A tryptophan, set in a helix with strands nearby, is the landmark of this site on a DUF952 domain-containing protein from Hirschia. Our starting point is a 63-residue helical minibinder. Every structure and binding outcome here comes from prediction, and none has been measured.

Target, possibly one domain of the protein: MIVGQNVIMENRLLFKILDATAWQAAIAGELVQAPVDIADGYVHFSTAFQVQETLDKWFQGEEEAVLIAFDANAFGDQLKWEVSRGNDKFPHVYGEVRANQAIKVWYMDIGPSGAPQAPDDALKFELPE

Starting binder: QSPLEVARELKEEAKEEVKGMSEEEILERIEEIEEEYPDNDIILASVMTNPAYRRATRRRRRQ

Co-folded model of the target and the binder:
């Protein structure tokens, strides 16, 4: 099978968006989680193609938000792909997520929509070989 | 000391120190962090969540 690097890495990379409060807590040793994760009972992630819509809908004006990449393989069978909005499946992790599992973190500037803009290099990020 | 502990400490320090720093001093601080932790993006990204640090880097482009 011929496998393109970007195809495999997009299925391997999960993105979490945290505001400043949640990121501060995570790097202090608490769980990686947002209020919606607590309410729903699982951690919401996005694929690279889903990130900007999530930012636009829920992170308006968040100047200190971070975008965090995780390796989907770290979660094993806790990772479920479930239909959420529309017909799209979103990655959900039924388990604890911690900042020491993060592969890479990006800060974000506010873009034209008024929400943070995902950096181009984040959306094109590939796992190191 | 783990990269997360360093990130936490430096982010907390930046929050307090930025009030007394010029943009030139902030740029020097960023360079120091890049030199100390050249391959650890978590540390730099955590510090760069501070808007004053981001503003200093944007103004460098204009000079």
């Amino acid at each position: 099978m011929i496998v393109g690097q970007n195809v495999i890495m997009e299925n391997r990379l999960l993105f979490k968006i945290l505001d400043a409060t949640a990121w501060q807590a995570a790097i202090a040793g608490e769980l990686v989680q947002a209020p919606v994760d607590i309410a729903d009972g699982y951690v919401h992630f996005s694929t690279a193609f889903q990130v900007q819509e999530t930012l636009d809908k829920w992170f308006q004006g968040e100047e200190e938000a971070v975008l965090i990449a995780f390796d989907a393989n770290a979660f094993g069978d806790q990772l479920k792909w479930e239909v959420s909005r529309g017909n799209d499946k979103f990655p959900h992790v039924y388990g604890e997520v911690r900042a020491n599992q993060a592969i890479k973190v990006w800060y974000m500037d506010i873009g034209p929509s008024g929400a943070p803009q995902a950096p181009d290099d984040a959306l094109k990020f590939e796992l190191p070989e | 000391q783990s990269p997360l502990e360093v990130a936490r400490e430096l982010k907390e320090e930046a929050k307090e120190e930025v009030k007394g720093m010029s943009e030139e001093e902030i740029l020097e601080r960023i360079e120091e962090i890049e030199e100390e932790y050249p391959d650890n993006d978590i540390i730099l990204a955590s510090v760069m969540t501070n808007p004053a640090y981001r503003r200093a880097t944007r103004r460098r482009r204009r000079q």

In the starting model, the binder's first helix lies against target Q24, I27, A28, A99 and N100. Its third helix meets the tryptophan, W23, and the stretch from K104 to Y107, while its fourth reaches E63, E64 and D109. All changes are made to the binder, each on the running best.

## Trial 1

What I42K, T49A and A56L do to predicted binding is weaken it greatly, leaving no reliable pose. Before, I42 rests on target V105, T49 grazes the target and A56 has no stable contact. Placing a charge against valine may be costly, but the three changes cannot be separated.

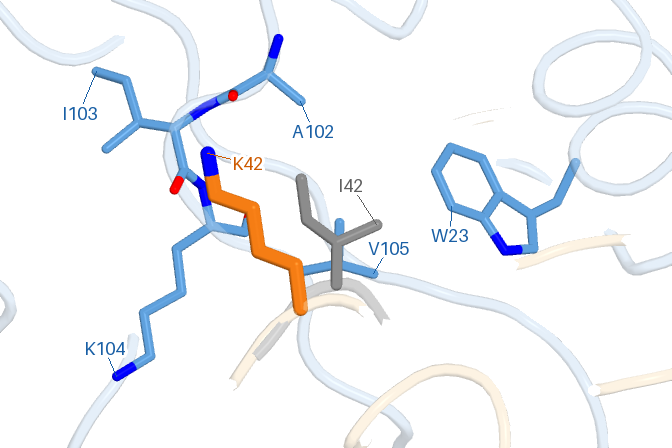
I42K, overlaid on the earlier pose near target W23, K104 and V105, with the old side chain gray, the new one orange and target residues blue. These views use one predicted model apiece and draw its polar contacts as dashes; the text counts only contacts that most of the models share.

## Trial 2

The binder with R55P should bind far less avidly than the running best, and cannot be placed with confidence. R55 has no regular partner on the target. Proline lacks the backbone NH that a helix needs, so it probably disturbs the fourth helix, including its contacting neighbor R54.

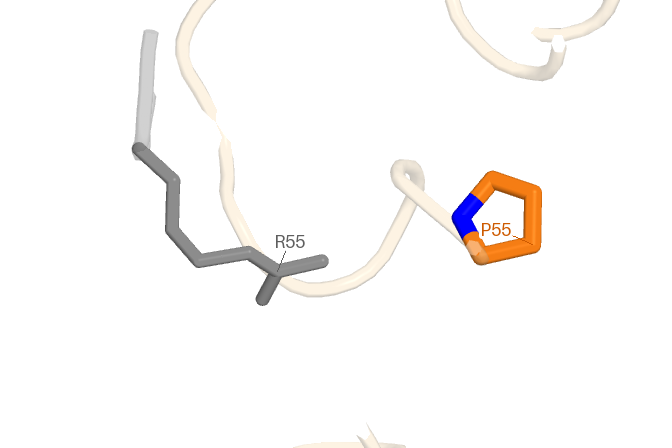
R55P, overlaid on the earlier pose, with no target residue close enough to draw.

## Trial 3

Compared with the running best, the binder carrying I42W and M48V shows a large loss of predicted affinity and no dependable pose. Tryptophan may crowd target V105, where I42 packs. Valine, shorter than methionine and less comfortable in helices, may fall short of target Y107.

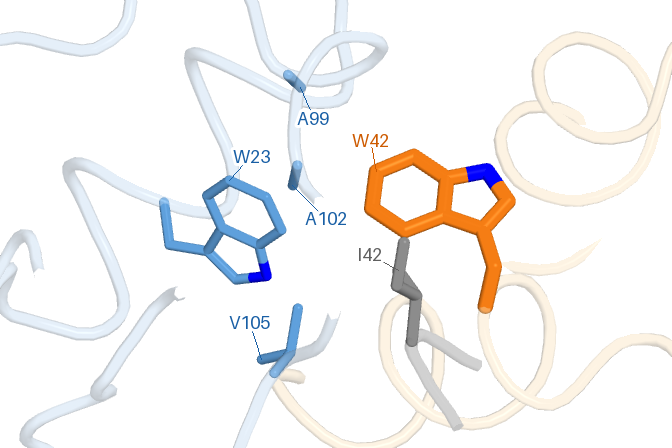
I42W beside target W23, A99, A102 and V105.

## Trial 4

With E12P, I42V and S46K, the modelled complex seems much more loosely bound, its pose uncertain. E12 only brushes target Q24, but proline could kink the first helix. Valine trims the side chain facing target V105, and lysine replaces the small serine that hydrogen-bonds to target W23. Any of these could be responsible.

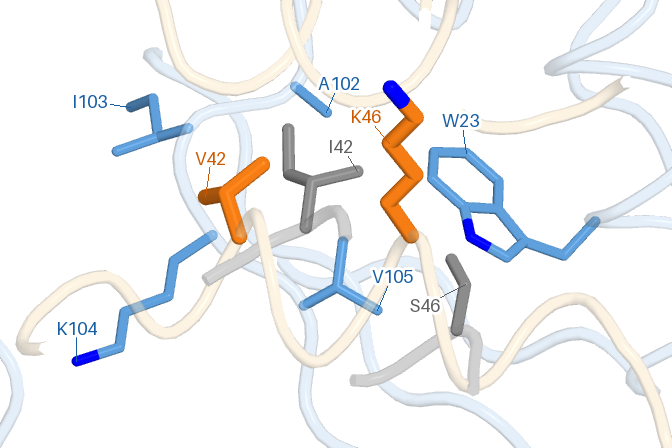
I42V and S46K near target W23, K104 and V105.

## Trial 5

D41E and A45F weaken predicted binding sharply, and no convincing pose remains. Glutamate keeps the charge with which D41 pairs with target K104, though it reaches farther. A45 sits against target V105 and W106, where a phenyl ring may not fit. Neither change is tested alone.

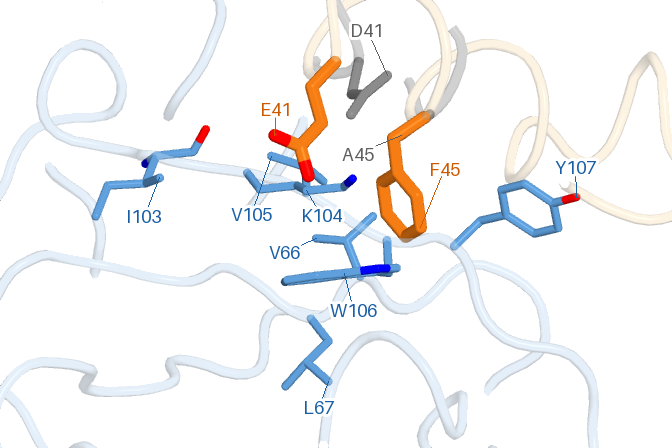
A45F and D41E, overlaid on the earlier pose along target I103 to Y107.

## Trial 6

The binder with G20N and R62K is expected to bind more avidly than the running best. Neither position holds a lasting target contact, before or after. Elsewhere, binder K11 gains a salt bridge to target E64, so any benefit appears indirect. Both changes are carried forward.

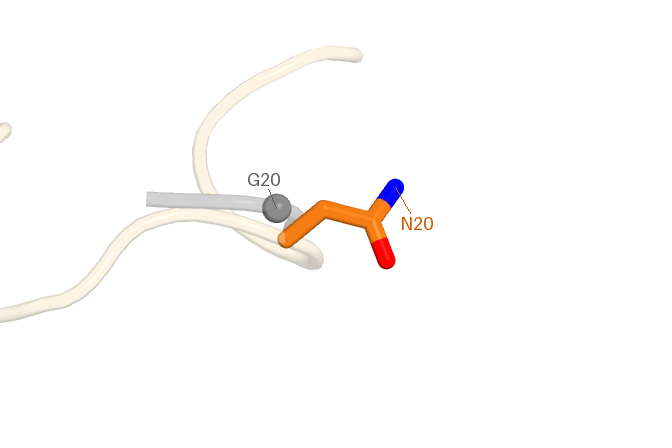
G20N, with no target residue within drawing range.

## Trial 7

The binder carrying R8S, S46V and P51H shows a steep drop in computed affinity, with no trustworthy pose. The changes replace R8's long side chain against target I27 and A28, S46's hydrogen-bonding hydroxyl by target W23, and P51's compact ring on target E64. The cost may be shared.

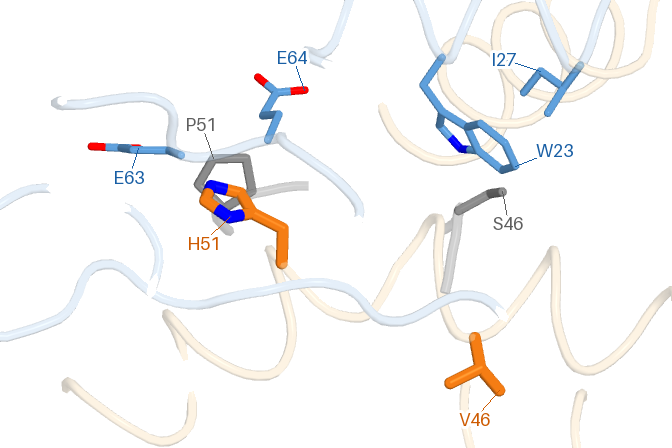
S46V and P51H, overlaid on the earlier pose near target W23, I27, E63 and E64.

## Trial 8

With R54W, the predicted complex seems far looser and has no settled pose. R54 hydrogen-bonds to the backbone of target E63, lies against Y107 and forms a salt bridge with D109. Tryptophan offers packing surface but no charge, which probably suits this acidic patch poorly.

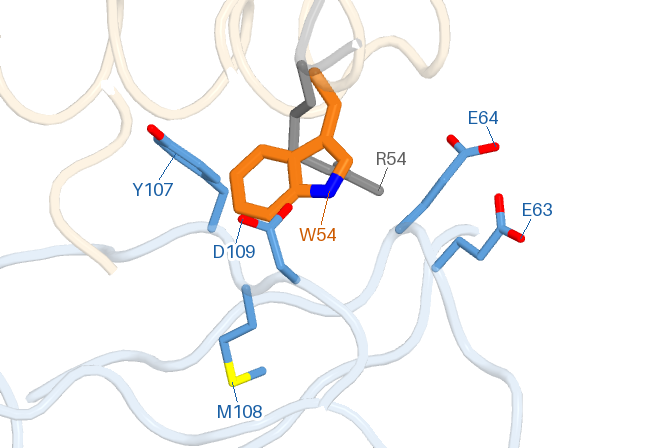
R54W, overlaid on the earlier pose by target E63, E64, Y107 and D109.

## Trial 9

What K11N does to predicted binding is strengthen it greatly. Lysine packs against target Q24 and pairs with E64, whereas asparagine only skims Q24 and I27. The binder also loses E12's hydrogen bond to Q24 and P51's contact with E64.

In exchange, binder L44 meets target Y107, and binder T49 packs on A20 and makes a backbone hydrogen bond to Q24. The shorter side chain may let the third helix settle more snugly, outweighing the lost salt bridge. K11N is kept.

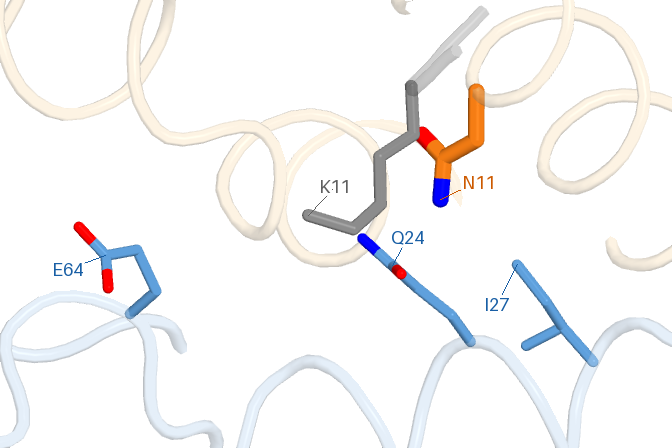
K11N beside target Q24, I27 and E64.

## Trial 10

The binder with D41W is predicted to bind much less avidly than the running best. Tryptophan lies across target I103, K104 and V105, but gives up aspartate's salt bridge to K104 and hydrogen bond to the V105 backbone. Binder L44 also leaves target Y107. Broader packing apparently cannot replace those polar links.

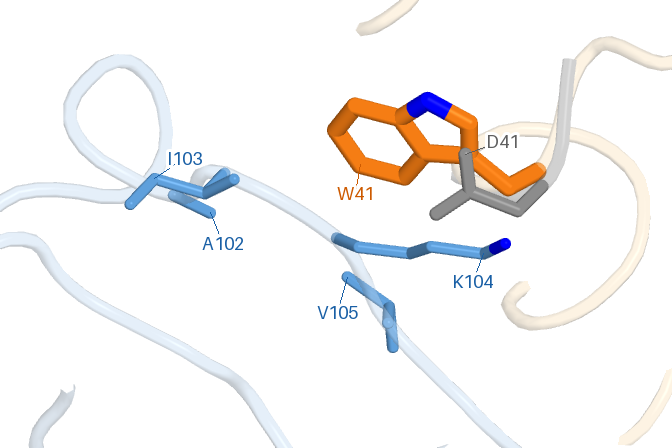
D41W against target A102, I103, K104 and V105.

## Trial 11

Relative to the running best, the binder carrying P38A, A56V and R58E shows a gain in predicted affinity. Positions 38 and 56 have no consistent target contact in either form. R58E turns a salt bridge with target E63 into a close pairing of like charges, ordinarily unfavorable.

Binder D41 gains packing on target V105, and T49 on E64 and Y107, while binder L44 loses Y107 and R61 loses its salt bridge to D109. The new packing may compensate, but no single change can claim the credit. All three are carried forward.

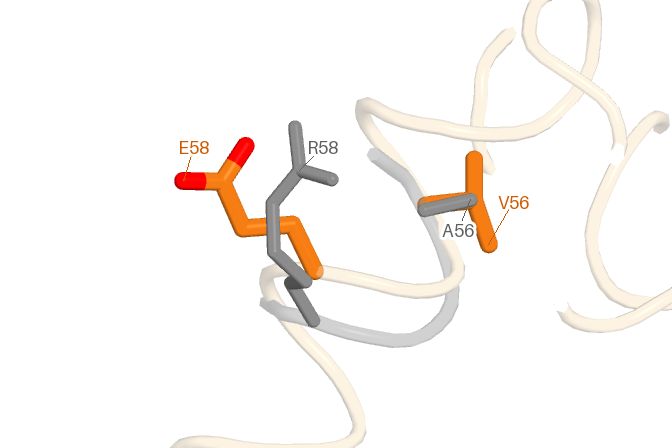
R58E and A56V, with the old binder overlaid on the new pose and no target residue near enough to draw.

## Trial 12

With T49S, the computed complex seems much more loosely bound. Threonine touches target A20, W23, E64 and Y107 and hydrogen-bonds to Q24; serine retains only Y107. Binder S46 regains its bond to W23, but R8 and D41 lose their bonds to the target backbone. Threonine's extra methyl group likely helps seat the whole interface.

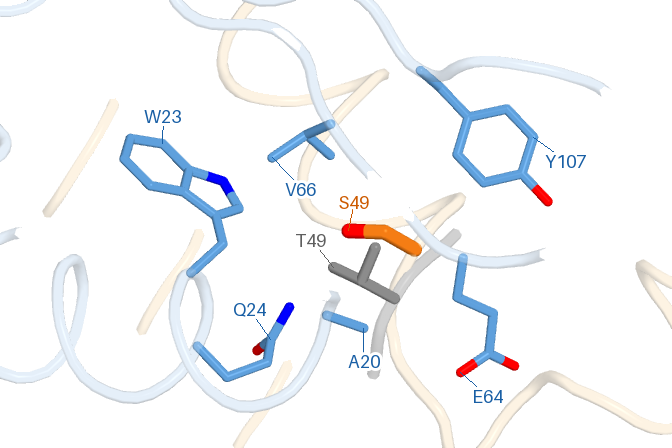
T49S among target A20, W23, Q24, E64, V66 and Y107.

## Trial 13

L4M and P51N together weaken predicted binding considerably. Methionine keeps leucine's contacts with target I27 and A99 but misses N100. Asparagine gives up proline's packing on target Q24, and binder T49 slips off E64. Either substitution could be loosening the fit.

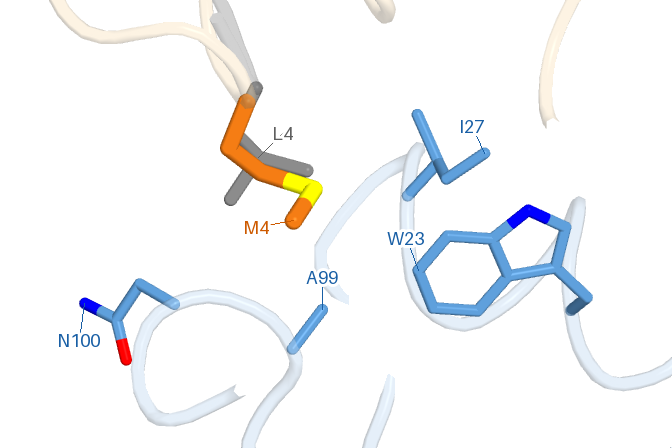
L4M near target W23, I27, A99 and N100.

## Trial 14

The binder with R8W, S46L and P51L should bind far less avidly, and its placement is unresolved. R8 packs on target I27 and A28 and hydrogen-bonds to the I27 backbone, while S46 and P51 both meet target Q24. Three bulkier nonpolar residues may be too much for these close contacts.

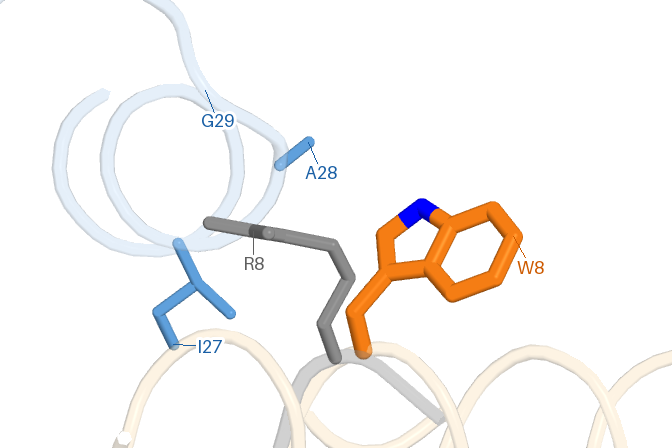
R8W, overlaid on the earlier pose beside target I27, A28 and G29.

## Trial 15

Against the running best, the binder carrying A7E shows a large loss of modelled affinity and no credible pose. Alanine just grazes target I27. Glutamate would bring both bulk and charge to this nonpolar spot, and either might be unwelcome.

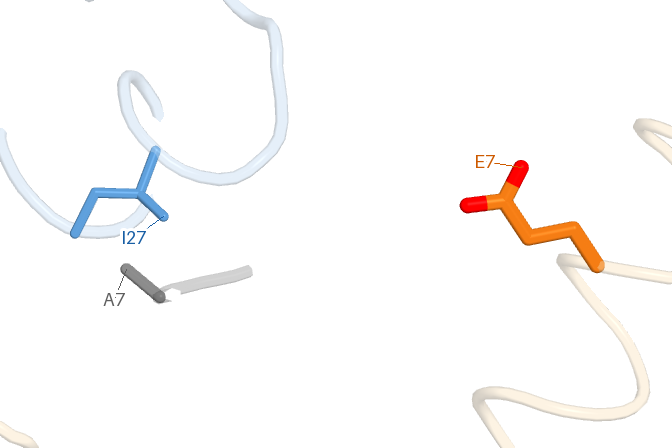
A7E, overlaid on the earlier pose next to target I27.

## Trial 16

With A7V, the predicted complex seems much less tightly bound. Valine does pack on target I27, binder I42 regains target V105, and E58 no longer sits close to target E63. However, binder R8 loses target A28. These contacts hardly explain so large a drop, though together with A7E the result suggests that position 7 needs to stay small.

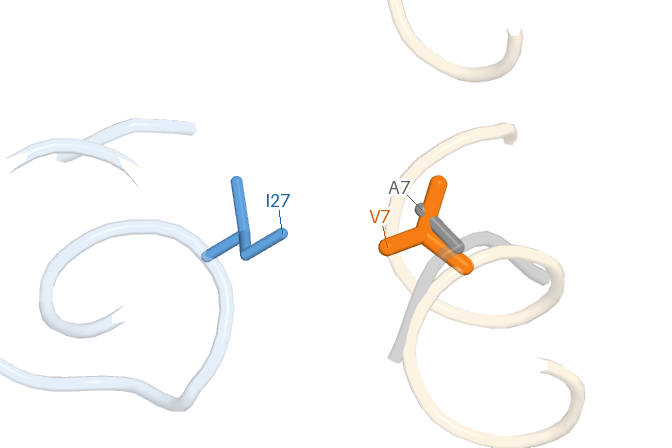
A7V against target I27.

## What this target wants

The best design is the one from trial 11, carrying K11N, G20N, P38A, A56V, R58E and R62K. It has a confidently modelled interface and is predicted to bind far better than the starting binder.

Final binder: QSPLEVARELNEEAKEEVKNMSEEEILERIEEIEEEYADNDIILASVMTNPAYRRVTERRRKQ

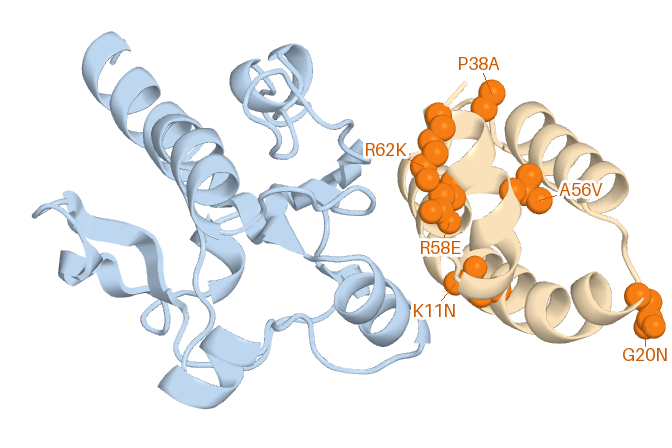
The whole final complex, with the target pale blue, the binder pale orange and side chains that differ from the start as orange spheres.

The predictions favor threonine at binder position 49, nestled among target A20, W23, Q24, E64 and Y107, and aspartate at 41, pairing with target K104 and the V105 backbone. They favor arginine at 54 for the acidic patch, where it ends up paired with target E64. In the first helix, they prefer a small alanine at 7 and asparagine over lysine at 11, where it finally hydrogen-bonds to target Q24.

Binder L4 and R8 cover target I27, A45 and M48 line the strand at V105 and Y107, and S46 and P51 meet Q24. Keeping these, along with I42, is the cautious choice, although they are only ever changed in combination. Binder R61 adds polar links to target E64 and Y107, while the value of E58 on its own is unknown.

The models argue against proline within helices, added bulk at close contacts, and swapping the charges at 41 and 54 for aromatic surface. They also favor judging a change by the whole interface, since a residue can lose contacts of its own while predicted binding improves.